User: The surface this antibody Fv covers on its target, a YigZ family protein from Metamycoplasma, is largely a helix and a neighbouring strand, with charged residues among nonpolar ones.

Target sequence: MEIIEIKKSKFLPFIFDIQDKSDVKKIYAYLKKEYPKAAHYVSAYIYRNEKNVLCGGFDNDGEPCGGRHILNILEIKKIENKAIFVVRFFGGIKLGSGGLARAFTKAAALLFKN

Starting antibody: VH: DVQLQESGPGLVKPSQSLSLTCSVTGYSIANNYEWNWIRQFPGNKLEWMGYINYDGNTAYNPSLKNRVSITRDTSKNQFFLKLNSVTAEDTARYYCTRLQPFRNYWGQGTLVTVSA VL: DIVMTQSQKFMSTSVGDRVSITCKASQNINSRLAWYQQKPGQSPKLLIYSADIRNTGVPDRFTGSGSGTDFTLTINNMKSEDLADYFCQQYDKKPLTFGAGTKLELK

Co-folded model of the target and the binder:
Amino acid sequence: MEIIEIKKSKFLPFIFDIQDKSDVKKIYAYLKKEYPKAAHYVSAYIYRNEKNVLCGGFDNDGEPCGGRHILNILEIKKIENKAIFVVRFFGGIKLGSGGLARAFTKAAALLFKN
Amino acid sequence: DVQLQESGPGLVKPSQSLSLTCSVTGYSIANNYEWNWIRQFPGNKLEWMGYINYDGNTAYNPSLKNRVSITRDTSKNQFFLKLNSVTAEDTARYYCTRLQPFRNYWGQGTLVTVSA
Amino acid sequence: DIVMTQSQKFMSTSVGDRVSITCKASQNINSRLAWYQQKPGQSPKLLIYSADIRNTGVPDRFTGSGSGTDFTLTINNMKSEDLADYFCQQYDKKPLTFGAGTKLELK
């Protein structure tokens, strides 16, 4: 798996198929058990519900930013019925909001390289 | 939706090689995940045989003692199992799988009988 | 290799019962355990992952519990469609390994 490492923080991207928001909650619980030492589990998602209505959102999971930037990727690429998570391990050096936004964006973008 | 389907000969003679194909639709095997072979013996015991990863790397169950190889053709979205020097103990139902815990996918399985 | 032990090969039960199927790992696997249901002629179906998280579409009468080495699948209010083989599977380390299975039967 390709990851982003910046100032010793590691950003691990994951993409999942989902049918609804309850799947997003299950993925969050799964990733917390898989990567229990990670600092944050930032996410964004888009799905169509049973009434064919488009639903979406993001969760910064305590980061000041990141989730909106990941959601933008899903929206621009017109991706539906997916959730993206970026799991962050803190490296001991703060990145600031601009650096964080770029790190989360770069990490999520790795899922769509070639 | 992702679908996996096994195909290959149902009968193989002892000492020959078993060869199976997994055809995948709905997802590129080169995009992500580990693409596995699992077999189920008479009596229901399940054994993981190995995988080929999305980047082409492989890992195998040491219990198979280097008899197993897994390859792929990404242009056909297929991956393959080869098991050498088979005996009657290799008689099993063979499944191809993607084992993502919240969205895992199994083929229907194909029965392979090793008999003279 | 991590050995997964399901000490009960068969369990006799009745509709409406509470049934508990156990699985023991030979070493700590944290919560990296899945439970599968398999009916005759079918592929295994994922019920539970991460020891206690129900897969989508699995009825809430199925619950998983445990961590480390000792794990339990519990079926509350057993139904006739729950008669099947049940397997635990660890995914902490390769090779992936399965329990030998527990078959639920009617009394």

How should I read the variants?

Reply: All structures and binding outcomes here are computed, not measured. Binder residues are marked heavy or light and numbered sequentially along each chain; residues without a chain label are the target's. Each variant is compared with the template, the best design so far.

User: Following light T56Q, how does predicted binding compare with the template's?

Reply: It is worse, so the template stands. Light T56, in CDR-L2, hydrogen-bonds to D23 on the helix. The variant cannot be placed reliably, but glutamine's longer, more flexible side chain may suit a spacing that threonine's hydroxyl already spans less well.

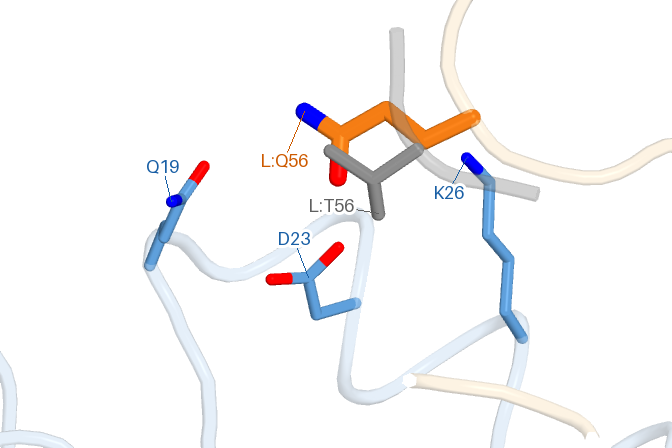
Light T56Q near target Q19, D23 and K26, with the old side chain gray, the new one orange and target residues blue. In every panel, a dashed line is a polar contact in that particular model; a bond that most other predictions lack is treated as absent in the text.

User: Does light S50I improve predicted recognition of the target?

Reply: No, it worsens sharply, and the mutation is dropped. Light S50, in CDR-L2, hydrogen-bonds to K33 through its backbone. Isoleucine keeps that backbone, yet no dependable pose emerges. Its branched bulk may crowd a loop that needs to lie close to the helix.

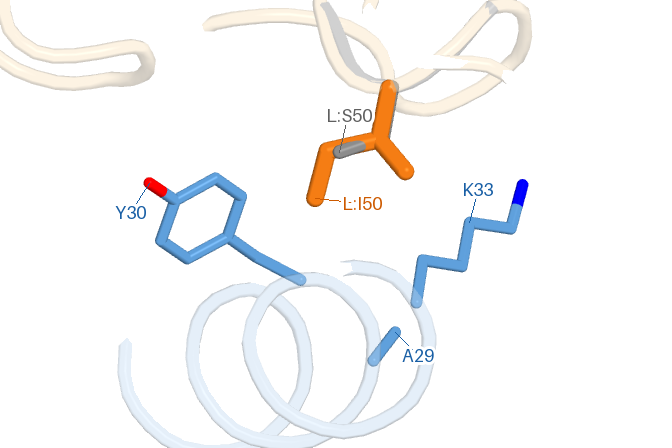
Light S50I, laid onto the template's pose, near target A29, Y30 and K33.

User: Is heavy Q100M + light S31D predicted to retain, exceed or fall short of the template's binding?

Reply: It falls far short, and neither mutation is kept. Heavy Q100, in CDR-H3, rests against F16, while light S31, in CDR-L1, only grazes K33. Methionine beside an aromatic ring and aspartate near a lysine both sound reasonable, but the variant's pose is uncertain, and the loss cannot be assigned to either.

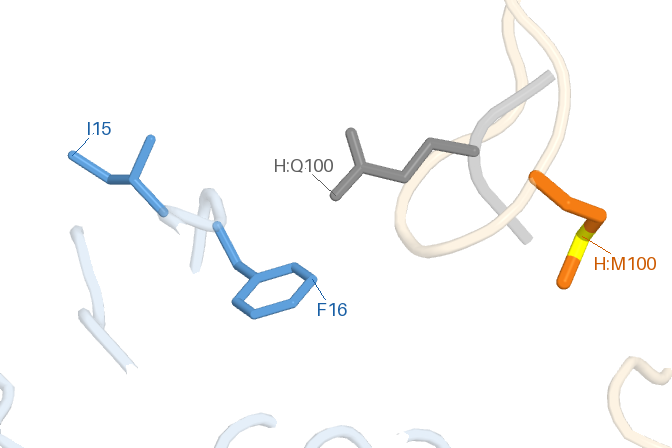
Heavy Q100M, laid onto the template's pose, near target I15 and F16.

User: Is binding preserved, improved or reduced following light D52S + T56G?

Reply: Reduced, in the prediction, so the template is unchanged. In CDR-L2, light D52 forms a salt bridge with K33 and light T56 hydrogen-bonds to D23. Serine lacks the charge and glycine the hydroxyl. Either loss could loosen the hold on the helix, though there is no trustworthy pose to check.

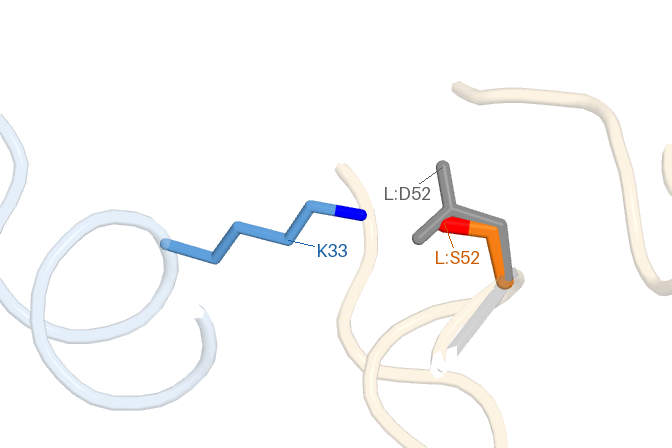
Light D52S, laid onto the template's pose, near target K33.

User: Is light Y91W modelled as a stronger binder than the template, or a weaker one?

Reply: A stronger one, and it becomes the template. Light Y91, in CDR-L3, hardly reaches Y30 and E34, whereas tryptophan packs against both. The larger ring plausibly fills spare room. The gain comes even though light R32 loses its hydrogen bond to the E34 backbone and light Y49 loses its packing on Y30.

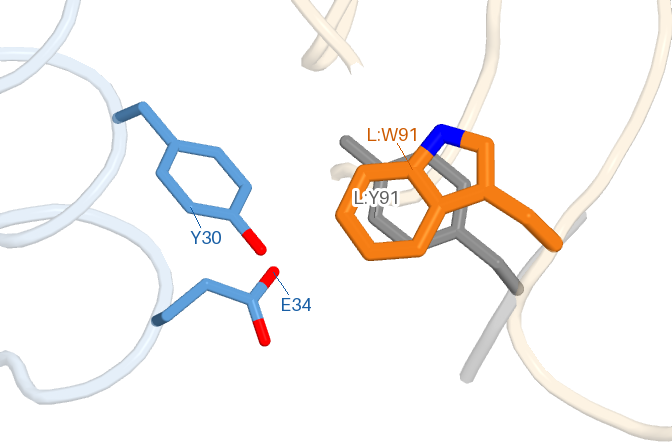
Light Y91W near target Y30 and E34.

User: Does heavy Y27Q + N32H tend to improve or spoil binding?

Reply: It is predicted to improve it, and both CDR-H1 mutations carry forward. Heavy Y27 lies against D17, while glutamine hydrogen-bonds to it, probably a better match for a carboxylate. Heavy N32 only brushes I15, while the histidine ring packs on I15 and L111.

Elsewhere, heavy Q100 gains packing on F16, heavy R103 on D17 and light Y49 on Y30, while light S50 and I53 stop packing on K33. This variant alone cannot divide the credit between the two mutations.

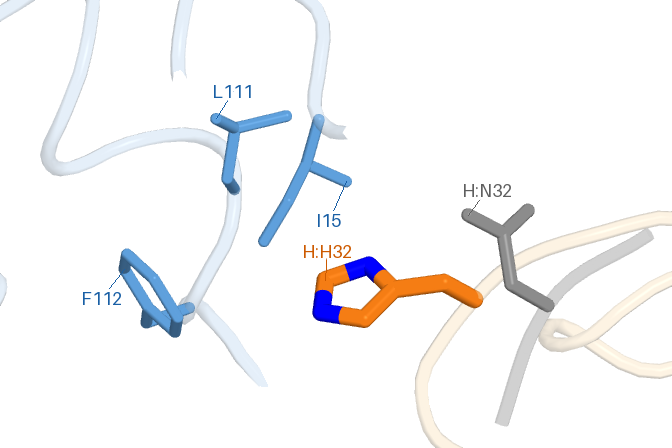
Heavy N32H near target I15, L111 and F112.

User: How does heavy F102R compare with this template?

Reply: It is predicted to bind far worse and is discarded. Heavy F102, in CDR-H3, packs against K26 and I27. The arginine variant finds no convincing pose. Although aspartates lie nearby, a long, positive side chain is probably ill suited to a spot between an isoleucine and a lysine.

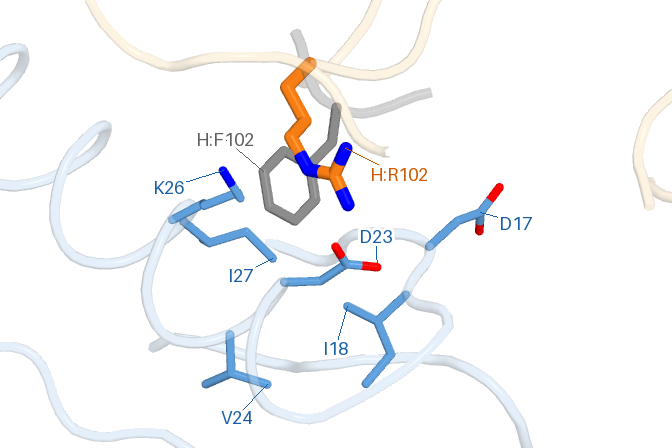
Heavy F102R, laid onto the template's pose, near target D17, D23, K26 and I27.

User: Does heavy F102T give better recognition?

Reply: Yes, predicted recognition improves, making this the template. Where phenylalanine contacts K26 and I27, threonine packs on F16 and I27, reaching both strand and helix. An aromatic ring is evidently unnecessary here, and a compact, uncharged side chain may settle more easily between the two.

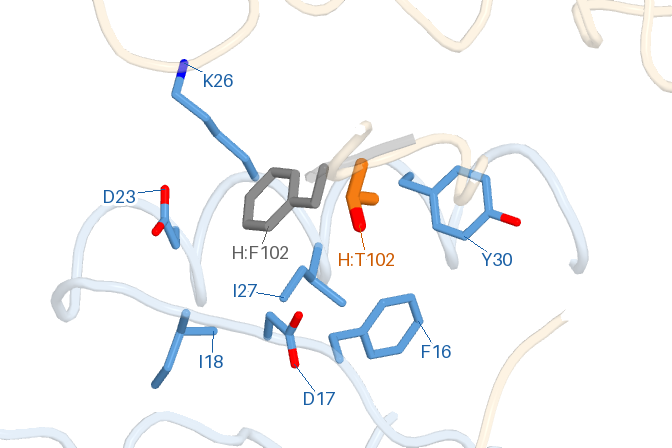
Heavy F102T near target F16, K26, I27 and Y30.

User: Does light R32S retain, exceed or fall short of the template's binding?

Reply: It falls far short in the prediction, so arginine stays. Light R32, in CDR-L1, lies along E34 and forms a salt bridge with it. Serine has neither the reach nor the charge, which likely explains why the variant cannot be positioned with confidence.

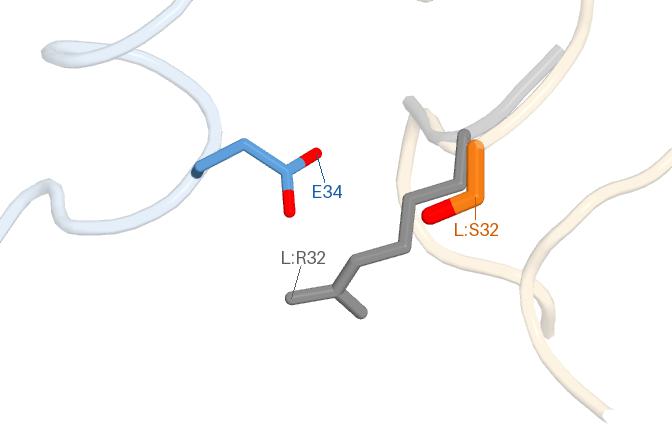
Light R32S, laid onto the template's pose, near target E34.

User: Following heavy Y33I, is predicted binding preserved, improved or reduced?

Reply: Greatly reduced, and the template stands. Heavy Y33, in CDR-H1, packs on I15 and hydrogen-bonds to D17. Isoleucine manages only a faint contact with D17. Being nonpolar appears insufficient without tyrosine's reach and hydrogen bonding.

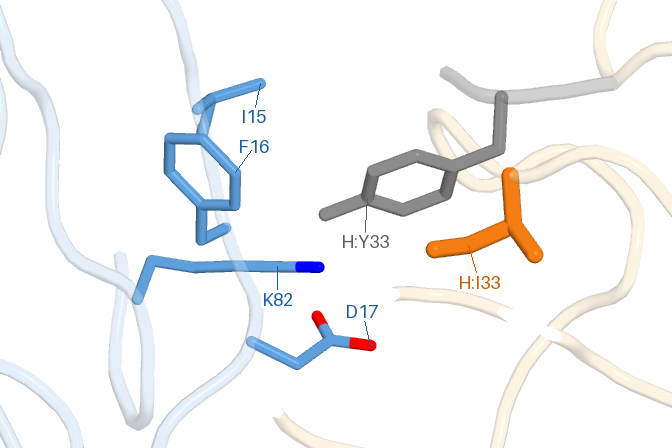
Heavy Y33I near target I15, F16, D17 and K82.

User: Is heavy N104E a stronger or a weaker binder?

Reply: Neither; its predicted binding is about the same, and it is not adopted. Neither asparagine nor glutamate at this CDR-H3 position keeps in contact with the target, which may be why the charge is tolerated. Heavy Y33 gains packing on D17 and a hydrogen bond to its backbone, without a clear benefit.

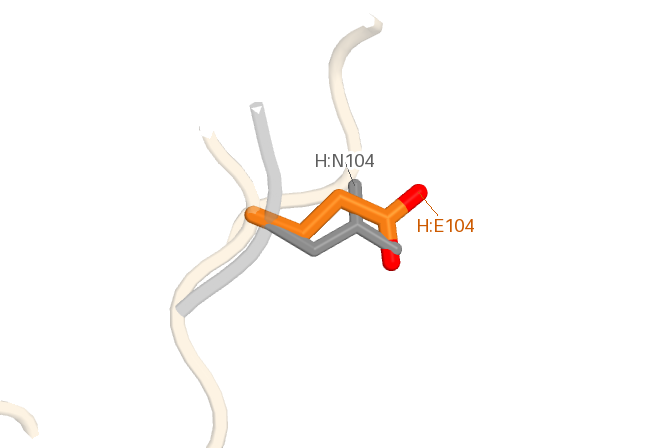
Heavy N104E, with no target residue close enough to be drawn.

User: Does heavy N104E + light Y49W tend to help or spoil binding?

Reply: It is predicted to spoil it badly, and both are set aside. Light Y49, a framework residue, packs on Y30, while heavy N104 has no lasting contact. Since heavy N104E alone changes little, the tryptophan is the likely cause. Its larger ring may not fit against the helix, though the pose is too uncertain to tell.

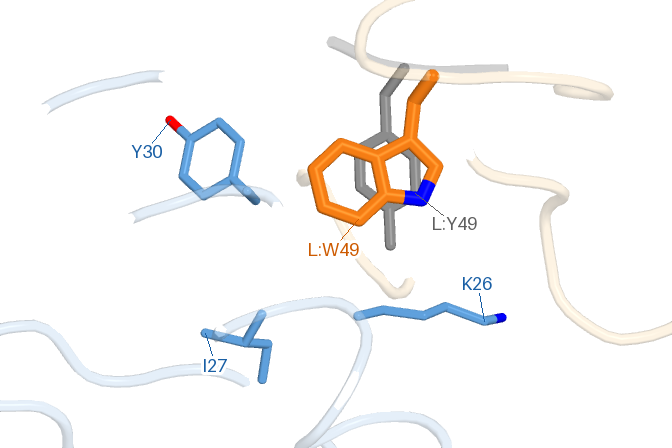
Light Y49W, laid onto the template's pose, near target K26, I27 and Y30.

User: Following heavy Q27Y + R103G, how does the binder compare?

Reply: It is predicted to bind worse, so the template remains. Restoring tyrosine at heavy 27 trades the hydrogen bond to D17 for packing on K82. In CDR-H3, heavy R103 packs on D17 and forms a salt bridge with D23, while glycine scarcely meets D17.

Heavy Y33 also switches its hydrogen bond from D17 to the I15 backbone, and heavy T102 gains one to the D17 backbone. The net loss of polar contacts to the aspartates could be responsible, but this pair does not show which mutation matters.

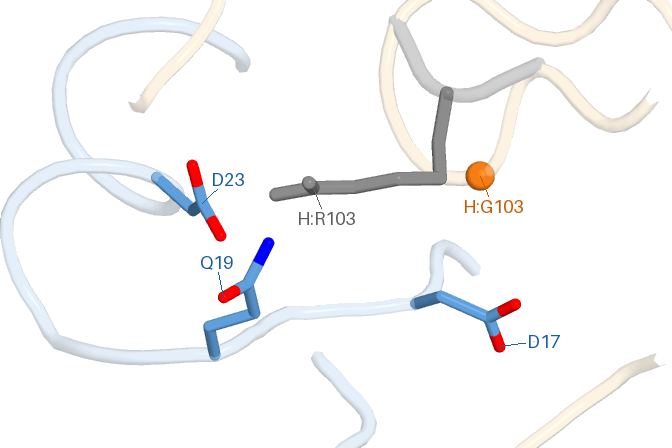
Heavy R103G near target D17, Q19 and D23.

User: Does heavy Y33E improve recognition?

Reply: No, predicted recognition is far worse, and tyrosine stays. Glutamate gives up the packing on I15 and the hydrogen bond to D17, and puts a negative charge close to that aspartate. Repulsion probably contributes, but uncharged isoleucine also fares badly, so losing tyrosine's contacts may be damage enough.

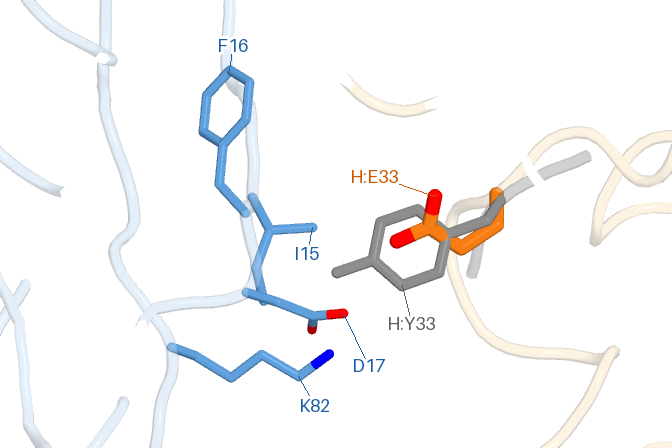
Heavy Y33E near target I15, F16, D17 and K82.

User: Does light S31W retain, exceed or fall short of the template's predicted binding?

Reply: It falls short and is not kept. Tryptophan packs against K33, which light S31 only skims. The contacts do not explain the loss, but they show that touching more of the target need not help.

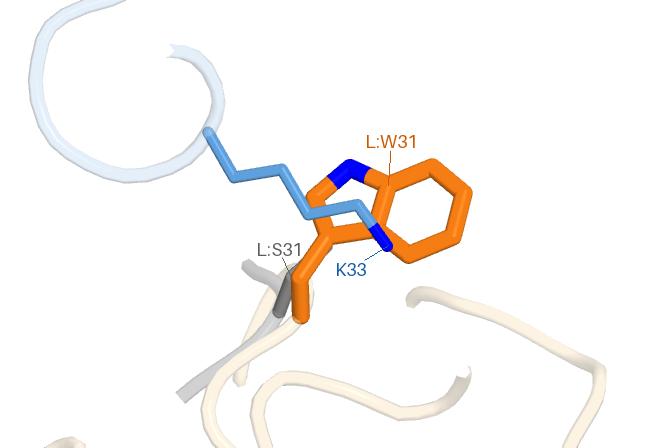
Light S31W near target K33.

User: Is binding preserved, improved or reduced following heavy R103G alone?

Reply: Roughly preserved, in the prediction, and the template keeps its arginine. The packing on D17 and the salt bridge with D23 disappear, but heavy T102 gains a hydrogen bond to the D17 backbone, which may compensate. This points to heavy Q27Y as the likely cause of the earlier pair's decline, and suggests that glutamine's bond to D17 is useful.

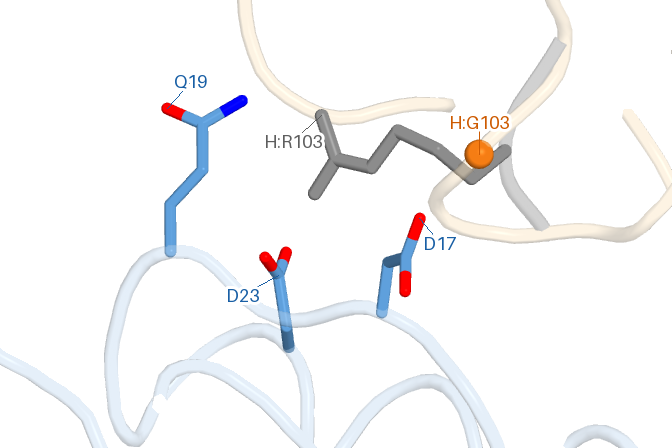
Heavy R103G near target D17, Q19 and D23.

User: Which design is best overall?

Reply: The one with light Y91W and heavy Y27Q + N32H + F102T. It is predicted to bind far better than the starting antibody, with a confidently modelled interface.

Final antibody: VH: DVQLQESGPGLVKPSQSLSLTCSVTGQSIANHYEWNWIRQFPGNKLEWMGYINYDGNTAYNPSLKNRVSITRDTSKNQFFLKLNSVTAEDTARYYCTRLQPTRNYWGQGTLVTVSA VL: DIVMTQSQKFMSTSVGDRVSITCKASQNINSRLAWYQQKPGQSPKLLIYSADIRNTGVPDRFTGSGSGTDFTLTINNMKSEDLADYFCQQWDKKPLTFGAGTKLELK

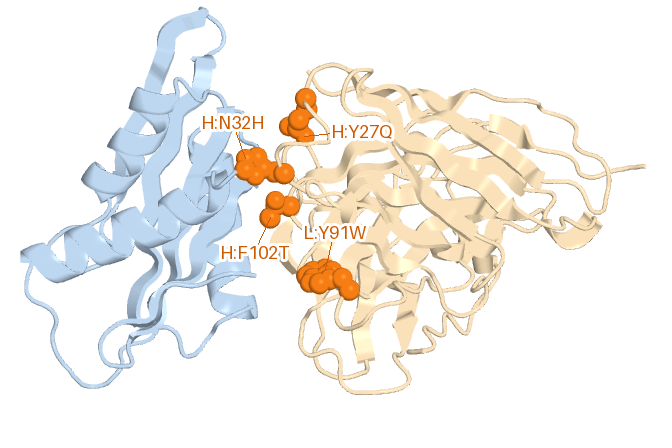
The final complex, with the target pale blue, the binder pale orange and side chains that differ from the start as orange spheres.

User: What does this target want from a binder?

Reply: Along the strand, the predictions favor hydrogen-bond donors and positive charge around D17, supplied by heavy Q27, Y33 and R98, and rings against I15, supplied by heavy H32 and Y33. Heavy Q100 packs on F16 and bonds to the I15 backbone, while a compact, uncharged heavy T102 suits the space by F16 and I27.

Along the helix, they favor complementary charges, with light R32 facing E34 and light D52 facing K33, and a short hydrogen-bonding residue at light 56 for D23, although the light D52 mutation comes only in a pair. Heavy P101 and light Y49 and I53 cover Y30. Tryptophan is favored at light 91, though its packing is not among the final model's main contacts.

The predictions argue against extra bulk at light 31, 49 and 50, arginine at heavy 102, and giving up heavy Y33 or light R32. Heavy 103 and 104 look more tolerant: the salt bridge to D23 can go at little predicted cost, whereas the one to E34 appears to be worth keeping.